# A nanobody against a Streptosporangium anti-sigma factor antagonist

The starting design was a 120-residue nanobody (VHH) that sat with CDR2 and CDR3 against a largely helical face of its target, an anti-sigma factor antagonist from Streptosporangium.

Target sequence: MRKLQGWEGQGRKLDTSIEDGPESAFTATSGLHGTTLVVRASGELDYCHTSVLRAELGRAWEGLRSPTLILDLSALTFCDSSGIGELLQARHHGLEEGVRLILTGVQGNLARRLNLAGLTQVFEVFPSLTEALEVA

Starting nanobody: QLQLVETGGGLVKPGGSLRLSCVVSGFDVSDGLMAWVRQAPGKELEWVSDILALLGFPYYADSVKGRFTISTDNAKNTLYLQMSSLKPEDTAVYYCARVVGPGRFEGNYWGQGTQVTVSS

Folding the sequences together gives this model.
């Protein structure tokens, strides 16, 4: 389901209310599972929300310094080209820092979009968080 | 069969400019992630820049950001690296690459390289 909003040049603040939902439409949280860093993203990863994911990944890299980060995308409901760009930036950062980036929950439309962009093999992907944790 | 051929290298004075070209055959430059990588004499490979042309997302290493521009011309199936404000430390062999796996250097397809020399 698409949202019709003026994204470019919008000077909005983060708003957690449920009025029109850009803020409620996407969240990213992080934590440790053992020594493995897990970031979970949910909702719509689009132009309006890539900065939320970028900020959470930045905090996670800086604070915990895990050798492996699992990005769990199983709760994403939407991902546009800006979202794909943000996933690529996460890959660049992981490679630069020597951190293994693993994606999980890459299915449905996200899997199709990555395939159309020629990125299917560019990311290390596991079907589930449980399986990703076994190899981390 | 996939081929990548780099051209456009040469000798240039500090502060000068060059444009590198990588003509691709066997696949479209817009069908995936394309990169420029360089190796200075006696040094390890250094990732310079990459682009996902379909979506227009360039990346630049800090050492070249603001001075180099990566682009594609889909009609000519060509990847470019426009280099400006060149410095002696930019002296290297520059390789064009097609990124096909999760690692930076292993498993990718590479061209033969083109020499860039920045010297007084």
């Amino acid at each position: 389901m698409r949202k019709l909003q003026g994204w470019e040049g919008q000077g909005r603040k983060l708003d957690t209310s449920i009025e029109d939902g850009p803020e409620s439409a996407f969240t990213a949280t992080s934590g440790l599972h053992g020594t493995t860093l897990v970031v979970r993203a949910s909702g719509e990863l689009d132009y309006c929300h890539t900065s939320v994911l970028r900020a959470e990944l930045g905090r996670a890299w800086e604070g915990l310094r895990s050798p492996t980060l699992i990005l769990d995308l199983s709760a994403l409901t939407f991902c546009d080209s800006s979202g794909i760009g943000e996933l690529l930036q996460a890959r660049h950062h992981g490679l630069e820092e020597g951190v293994r980036l693993i994606l999980t929950g890459v299915q449905g439309n996200l899997a199709r979009r990555l395939n159309l962009a020629g990125l299917t093999q560019v990311f290390e992907v596991f079907p589930s968080l449980t399986e990703a944790l076994e190899v981390a | 069969q996939l081929q990548l051929v780099e051209t456009g290298g040469g000798l240039v004075k500090p502060g000068g400019s060059l444009r590198l070209s990588c003509v691709v055959s066997g696949f479209d430059v817009s069908d995936g992630l394309m990169a420029w990588v360089r190796q200075a004499p006696g040094k390890e490979l250094e990732w310079v820049s990459d682009i996902l042309a379909l979506l227009g997302f360039p990346y630049y290493a800090d050492s070249v950001k603001g001075r180099f521009t990566i682009s594609t011309d889909n009609a000519k199936n060509t990847l470019y690296l426009q280099m400006s404000s060149l410095k002696p430390e930019d002296t290297a062999v520059y390789y064009c690459a097609r990124v096909v796996g999760p690692g930076r250097f292993e498993g990718n397809y590479w061209g033969q390289g083109t020499q860039v020399t920045v010297s007084s």

Residues are numbered sequentially along each chain, not by an antibody scheme. All structures and binding outcomes here were predicted, not measured.

In CDR2, Leu52 lay against the target's Leu88 and Leu119, Leu54 against its Ala117, Leu55 against its Ser81 and Ile84, and Phe57 against its Ser81, Ser82 and Gly85. The binder's Asp50 and Tyr59 both met target His92, with Asp50 hydrogen-bonding to it and Tyr59 to target Glu96. In CDR3, the backbone of Gly101, Pro102 and Gly103 hydrogen-bonded to target Arg91, while Arg104 rested on target Leu95.

Each design below changed the best nanobody so far, called the incumbent.

## 1. L54V

This change shortened CDR2's Leu54, which lay against target Ala117, to valine. The prediction was that, with L54V, the binder would bind about equally well. Valine still reached Ala117, so the swap apparently altered little. The starting design remained the incumbent.

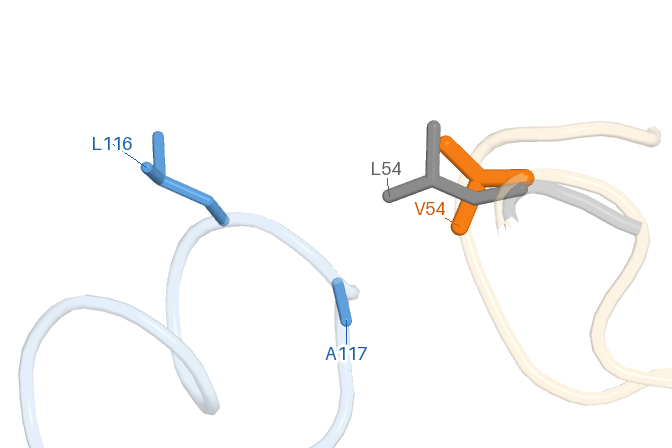
L54V beside target Leu116 and Ala117, with the old side chain in gray, the new one in orange and target residues in blue. The close-ups each come from a single predicted structure, whose polar contacts are dashed; some don't hold up in repeat predictions, and the text doesn't count them.

## 2. L54S

The same leucine on target Ala117 became a small, polar serine. After L54S, the binder was predicted to hold the target more tightly than the incumbent did. Serine only grazed Ala117, which suggests that hydrophobic packing here was dispensable, although the contacts did not explain the gain. L54S was carried forward.

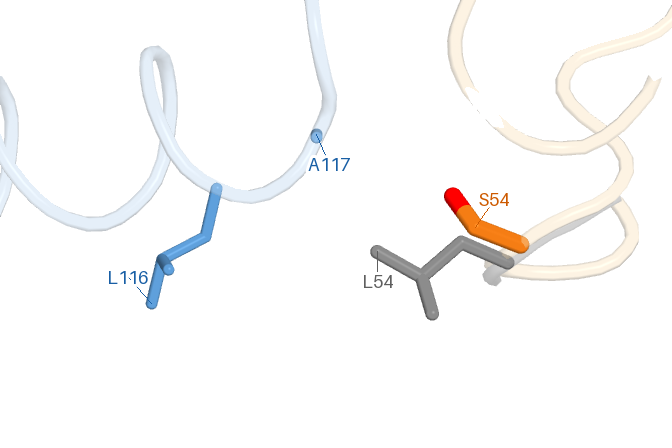
L54S beside target Leu116 and Ala117.

## 3. D28G and N108Y

Asp28 in CDR1 became glycine and Asn108 in CDR3 became tyrosine. Neither had touched the target consistently. In the model, this variant performed better than the incumbent.

Gly28 stayed off the target and Tyr108 brushed its Arg91. Elsewhere, the binder's framework Trp47 gained packing against target His92 and its Tyr59 against target Gln89. On the other hand, its Pro102 lost the hydrogen bond to Arg91, and its Asp62 came near the like-charged target Glu96. The benefit may have come from a small resettling of the interface, but neither change could be credited alone. Both were kept.

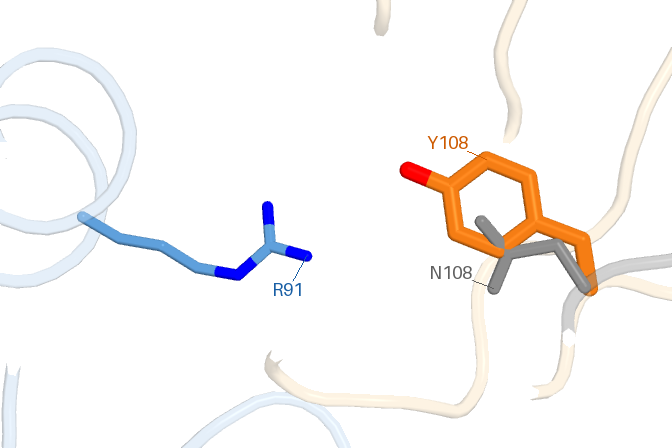
N108Y with target Arg91.

## 4. V99I and R104S

In CDR3, Val99, which lightly touched target Arg91 and Val122, became isoleucine, and Arg104, on target Leu95, became serine. With both changes, the binder was expected to bind far worse. It could not be placed reliably, so there were no new contacts to read. Crowding at position 99 and lost reach at 104 were both plausible causes. The incumbent stood.

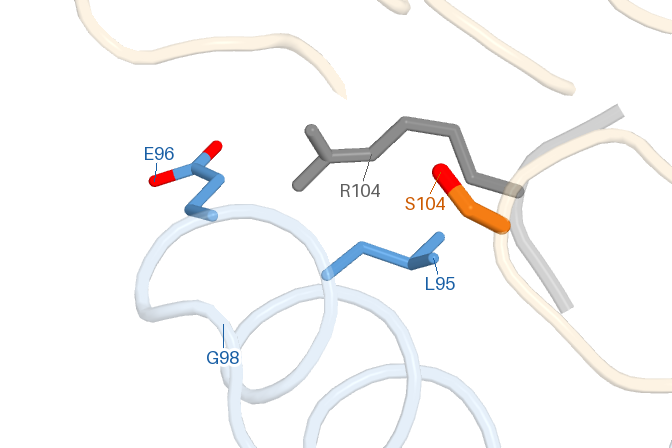
R104S near target Leu95, Glu96 and Gly98.

## 5. R104V

Here the binder's Arg104, resting on target Leu95, became valine. After R104V, the modelled hold on the target was far looser than the incumbent's. Valine still lay against Leu95, so that contact alone did not account for arginine's value. Its length or positive charge may have mattered, perhaps because target Glu96 was nearby. Arginine was retained.

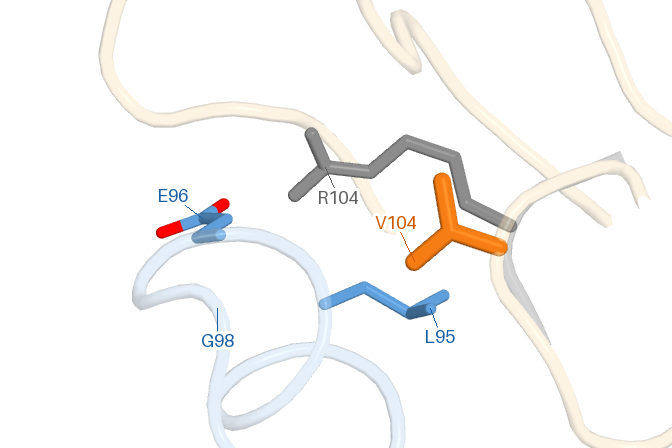
R104V near target Leu95, Glu96 and Gly98.

## 6. L33W and L55F

CDR1's Leu33, which skimmed target Leu88, Arg91, Leu119 and Val122, became tryptophan. CDR2's Leu55, against target Ser81 and Ile84, became phenylalanine. The variant was predicted to perform far worse than the incumbent. No dependable binding arrangement emerged. One or both rings probably needed more room than the leucines had occupied, and neither was kept.

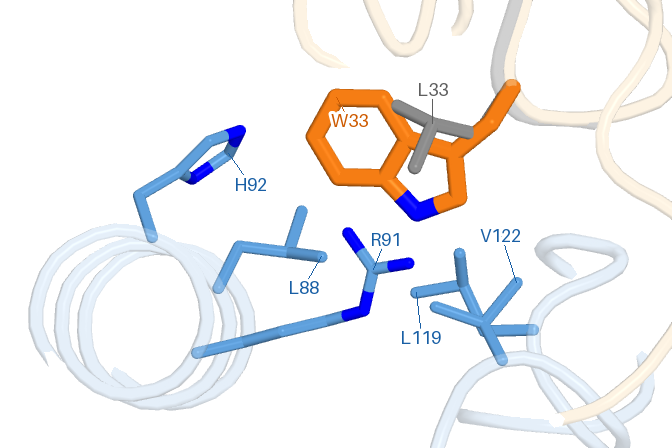
L33W laid onto the earlier design's pose, among target Leu88, Arg91, His92, Leu119 and Val122.

## 7. V99Q and P102W

The binder's Val99, at the edge of target Arg91 and Val122, became glutamine, and its Pro102, by now against target Phe123 and Glu124, became tryptophan. With these changes, predicted binding was far worse, and the binder's position was uncertain. Replacing a compact, rigid proline with a bulky residue may have distorted CDR3, though the glutamine could also have contributed. Both were dropped.

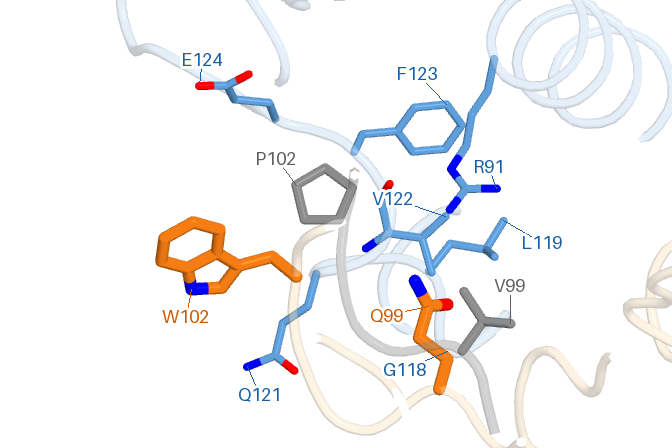
P102W and V99Q laid onto the earlier design's pose, near target Arg91, Val122, Phe123 and Glu124.

## 8. V99M and P102W

Tryptophan again replaced the binder's Pro102 on target Phe123 and Glu124, while Val99, just touching target Arg91 and Val122, became methionine. The binder was computed to hold on far more loosely than the incumbent, again without a trustworthy placement. The same result with a polar and a nonpolar residue at 99 pointed toward P102W, although that change was never tested alone. The incumbent stayed.

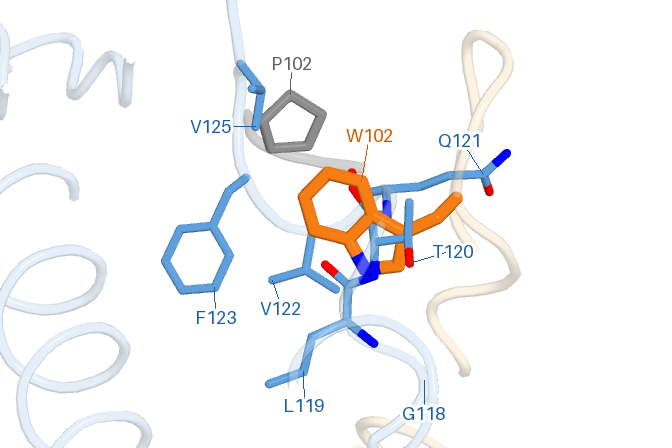
P102W laid onto the earlier design's pose, near target Gly118, Leu119, Gln121, Val122 and Phe123.

## 9. L52F

CDR2's Leu52, seated against target Leu88 and Leu119, became phenylalanine. This variant's predicted performance was far worse than the incumbent's, and the model could not settle on a complex. Since phenylalanine is also hydrophobic, its larger, flatter shape was the likely problem. Leucine was retained.

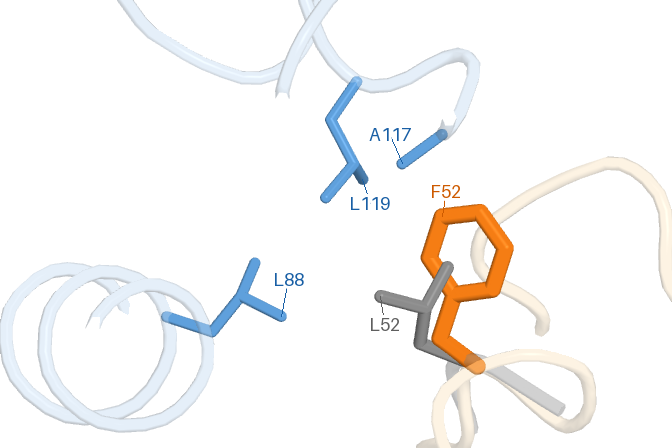
L52F with target Leu88, Ala117 and Leu119.

## 10. P58T and G103S

CDR2's Pro58, which had no lasting contact with the target, became threonine. CDR3's Gly103, which grazed target Arg91 and Leu95, became serine. With this pair, the binder was expected to bind better than the incumbent.

Neither new residue engaged the target consistently, so direct contacts did not explain the gain. Proline restricts a backbone and glycine frees it, and replacing either may have helped the loops present neighbouring residues. Both changes were carried forward.

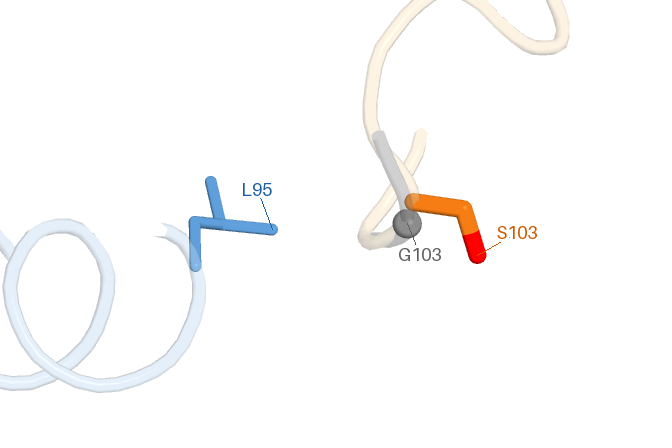
G103S with target Leu95.

## 11. L55G and V99I

The binder's Leu55, on target Ser81 and Ile84, became glycine, and its Val99, lightly touching target Arg91 and Val122, became isoleucine. After these changes, the predicted hold was looser than the incumbent's.

Gly55 lost the leucine's contacts, whereas Ile99 kept the valine's, making lost packing at 55 the likelier cause. That isoleucine fitted here also cast suspicion on R104S in design 4. Neither change was adopted.

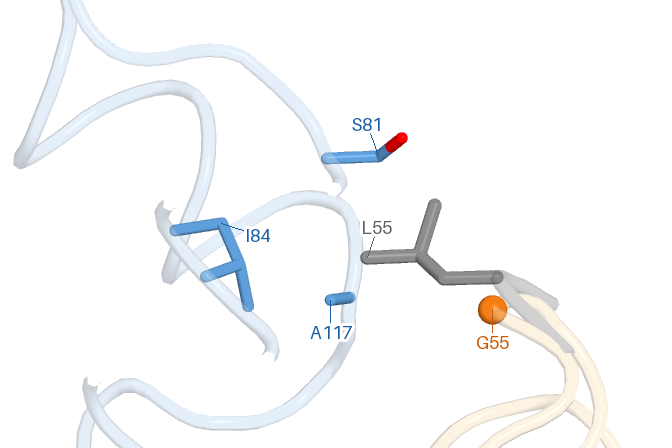
L55G with target Ser81, Ile84 and Ala117.

## 12. Y59M and V99Q

In the incumbent, Tyr59 hydrogen-bonded to the backbone of target Gly85 and lay across the target's Leu88, Gln89 and His92. It became methionine, while Val99, brushing target Arg91 and Val122, became glutamine. In the model, the variant performed worse than the incumbent.

Met59 kept only Gln89 and His92, and the binder's Leu52 came off Leu88. Gln99 and the Pro102 backbone gained hydrogen bonds to target Arg91, as did Arg104 to target His92. These apparently did not make up for what CDR2 had lost, and the design was set aside.

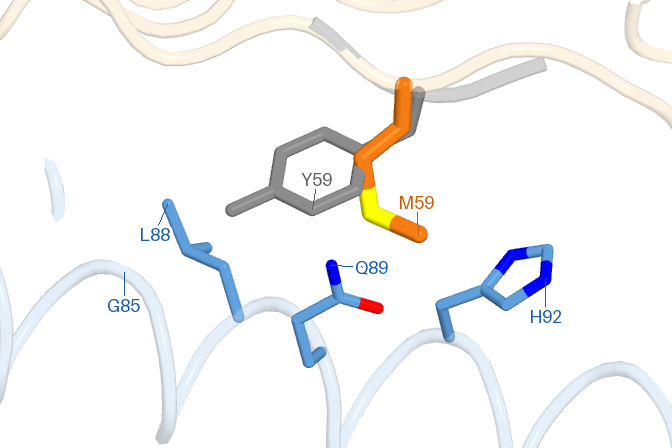
Y59M with target Gly85, Leu88, Gln89 and His92.

## 13. L52Y

Tyrosine replaced the binder's Leu52 against target Leu88 and Leu119. With L52Y, the binder was predicted to bind far worse.

Tyr52 kept Leu119 but traded Leu88 for target Ala117, hydrogen-bonding to its backbone. The binder's Phe57 picked up Leu88, but Leu55 left target Ser81 and Ile84, and Tyr59 lost its bond to target Gly85. Together with L52F, this suggested that an aromatic ring at 52 could not fit without disturbing CDR2. Leucine again stayed.

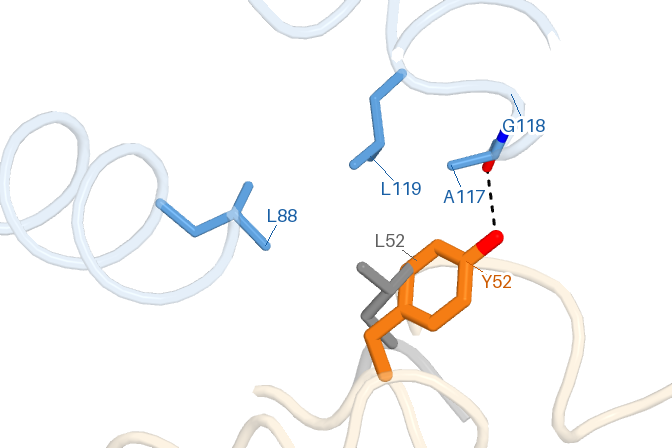
L52Y with target Leu88, Ala117, Gly118 and Leu119.

## 14. L33Q and R104N

The binder's Leu33, now resting on target Val122, became glutamine, and its Arg104, on target Leu95, became asparagine. After both changes, the computed hold was far looser than the incumbent's.

The binder shifted on the target. Gln33 only skimmed target Leu88, Arg91, Leu119 and Val122, and Asn104 found no stable partner. Losing arginine might have sufficed, as in design 5, so the cost of L33Q remained unknown. Neither was kept.

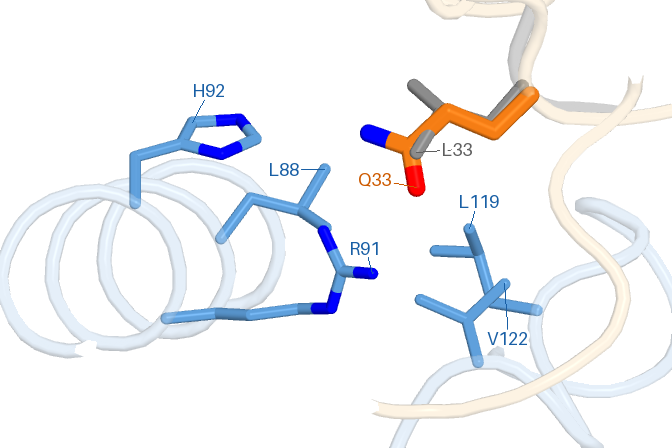
L33Q among target Leu88, Arg91, His92, Leu119 and Val122.

## 15. G32P and Y108T

CDR1's Gly32, grazing target Ala117 and Gly118, became proline, and CDR3's Tyr108, brushing target Arg91, became threonine. The variant was predicted to perform far worse than the incumbent.

Pro32 grazed only Ala117, and Thr108 made no lasting contact. The binder's Trp47 left target His92, its Tyr59 traded target Gly85 and Leu88 for Glu96, and its Pro102 regained the bond to Arg91. This partly restored the starting arrangement, hinting that Tyr108 had supported the later one, though proline could also have strained CDR1. Both changes were dropped.

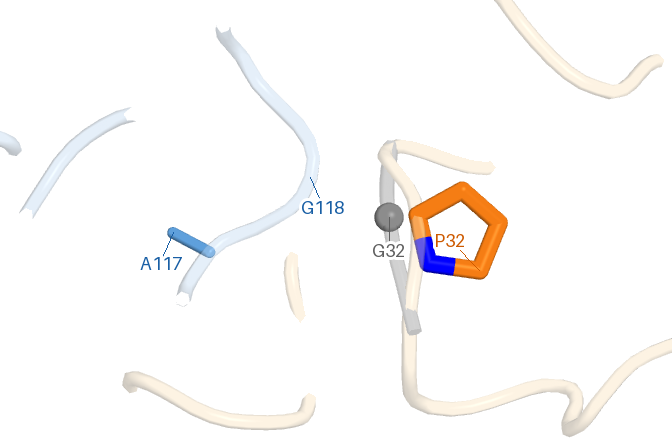
G32P with target Ala117 and Gly118.

## The resulting design

Design 10 was the best overall. It carried D28G, L54S, P58T, G103S and N108Y, had a confidently modelled interface, and was predicted to bind far better than the start.

Final nanobody: QLQLVETGGGLVKPGGSLRLSCVVSGFGVSDGLMAWVRQAPGKELEWVSDILASLGFTYYADSVKGRFTISTDNAKNTLYLQMSSLKPEDTAVYYCARVVGPSRFEGYYWGQGTQVTVSS

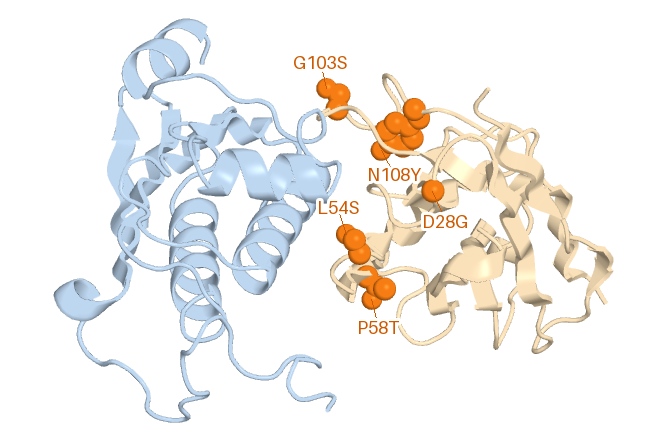
The final complex, with the target in pale blue, the binder in pale orange and side chains that differ from the start as orange spheres.

## What this target wants from a binder

The predictions favored leucine-sized hydrophobic side chains at binder position 52, against target Leu88 and Leu119, and, less certainly, at 55, against target Ser81 and Ile84, and 33, against target Val122. Along the target's helix, the best design placed the ring of Phe57 over Ser81 and Gly85, and that of Tyr59 over Leu88, Gln89 and His92, with a hydrogen bond to the Gly85 backbone. The binder's Trp47 and hydrogen-bonding Asp50 also met His92, though they and Phe57 were never varied.

In CDR3, the predictions favored arginine at 104 on target Leu95, a compact Pro102 against target Phe123 and Glu124, and a Gly101 backbone bonded to target Arg91. They argued against aromatics at 52 and shorter residues at 104. On the weaker evidence of paired changes, they also disfavored tryptophan at 33 or 102, phenylalanine or glycine at 55, methionine at 59, and proline at 32 together with threonine at 108. Added hydrogen bonds did not rescue designs that lost packing. The predicted gains came from positions with little or no final contact, while the main contact residues stayed in place.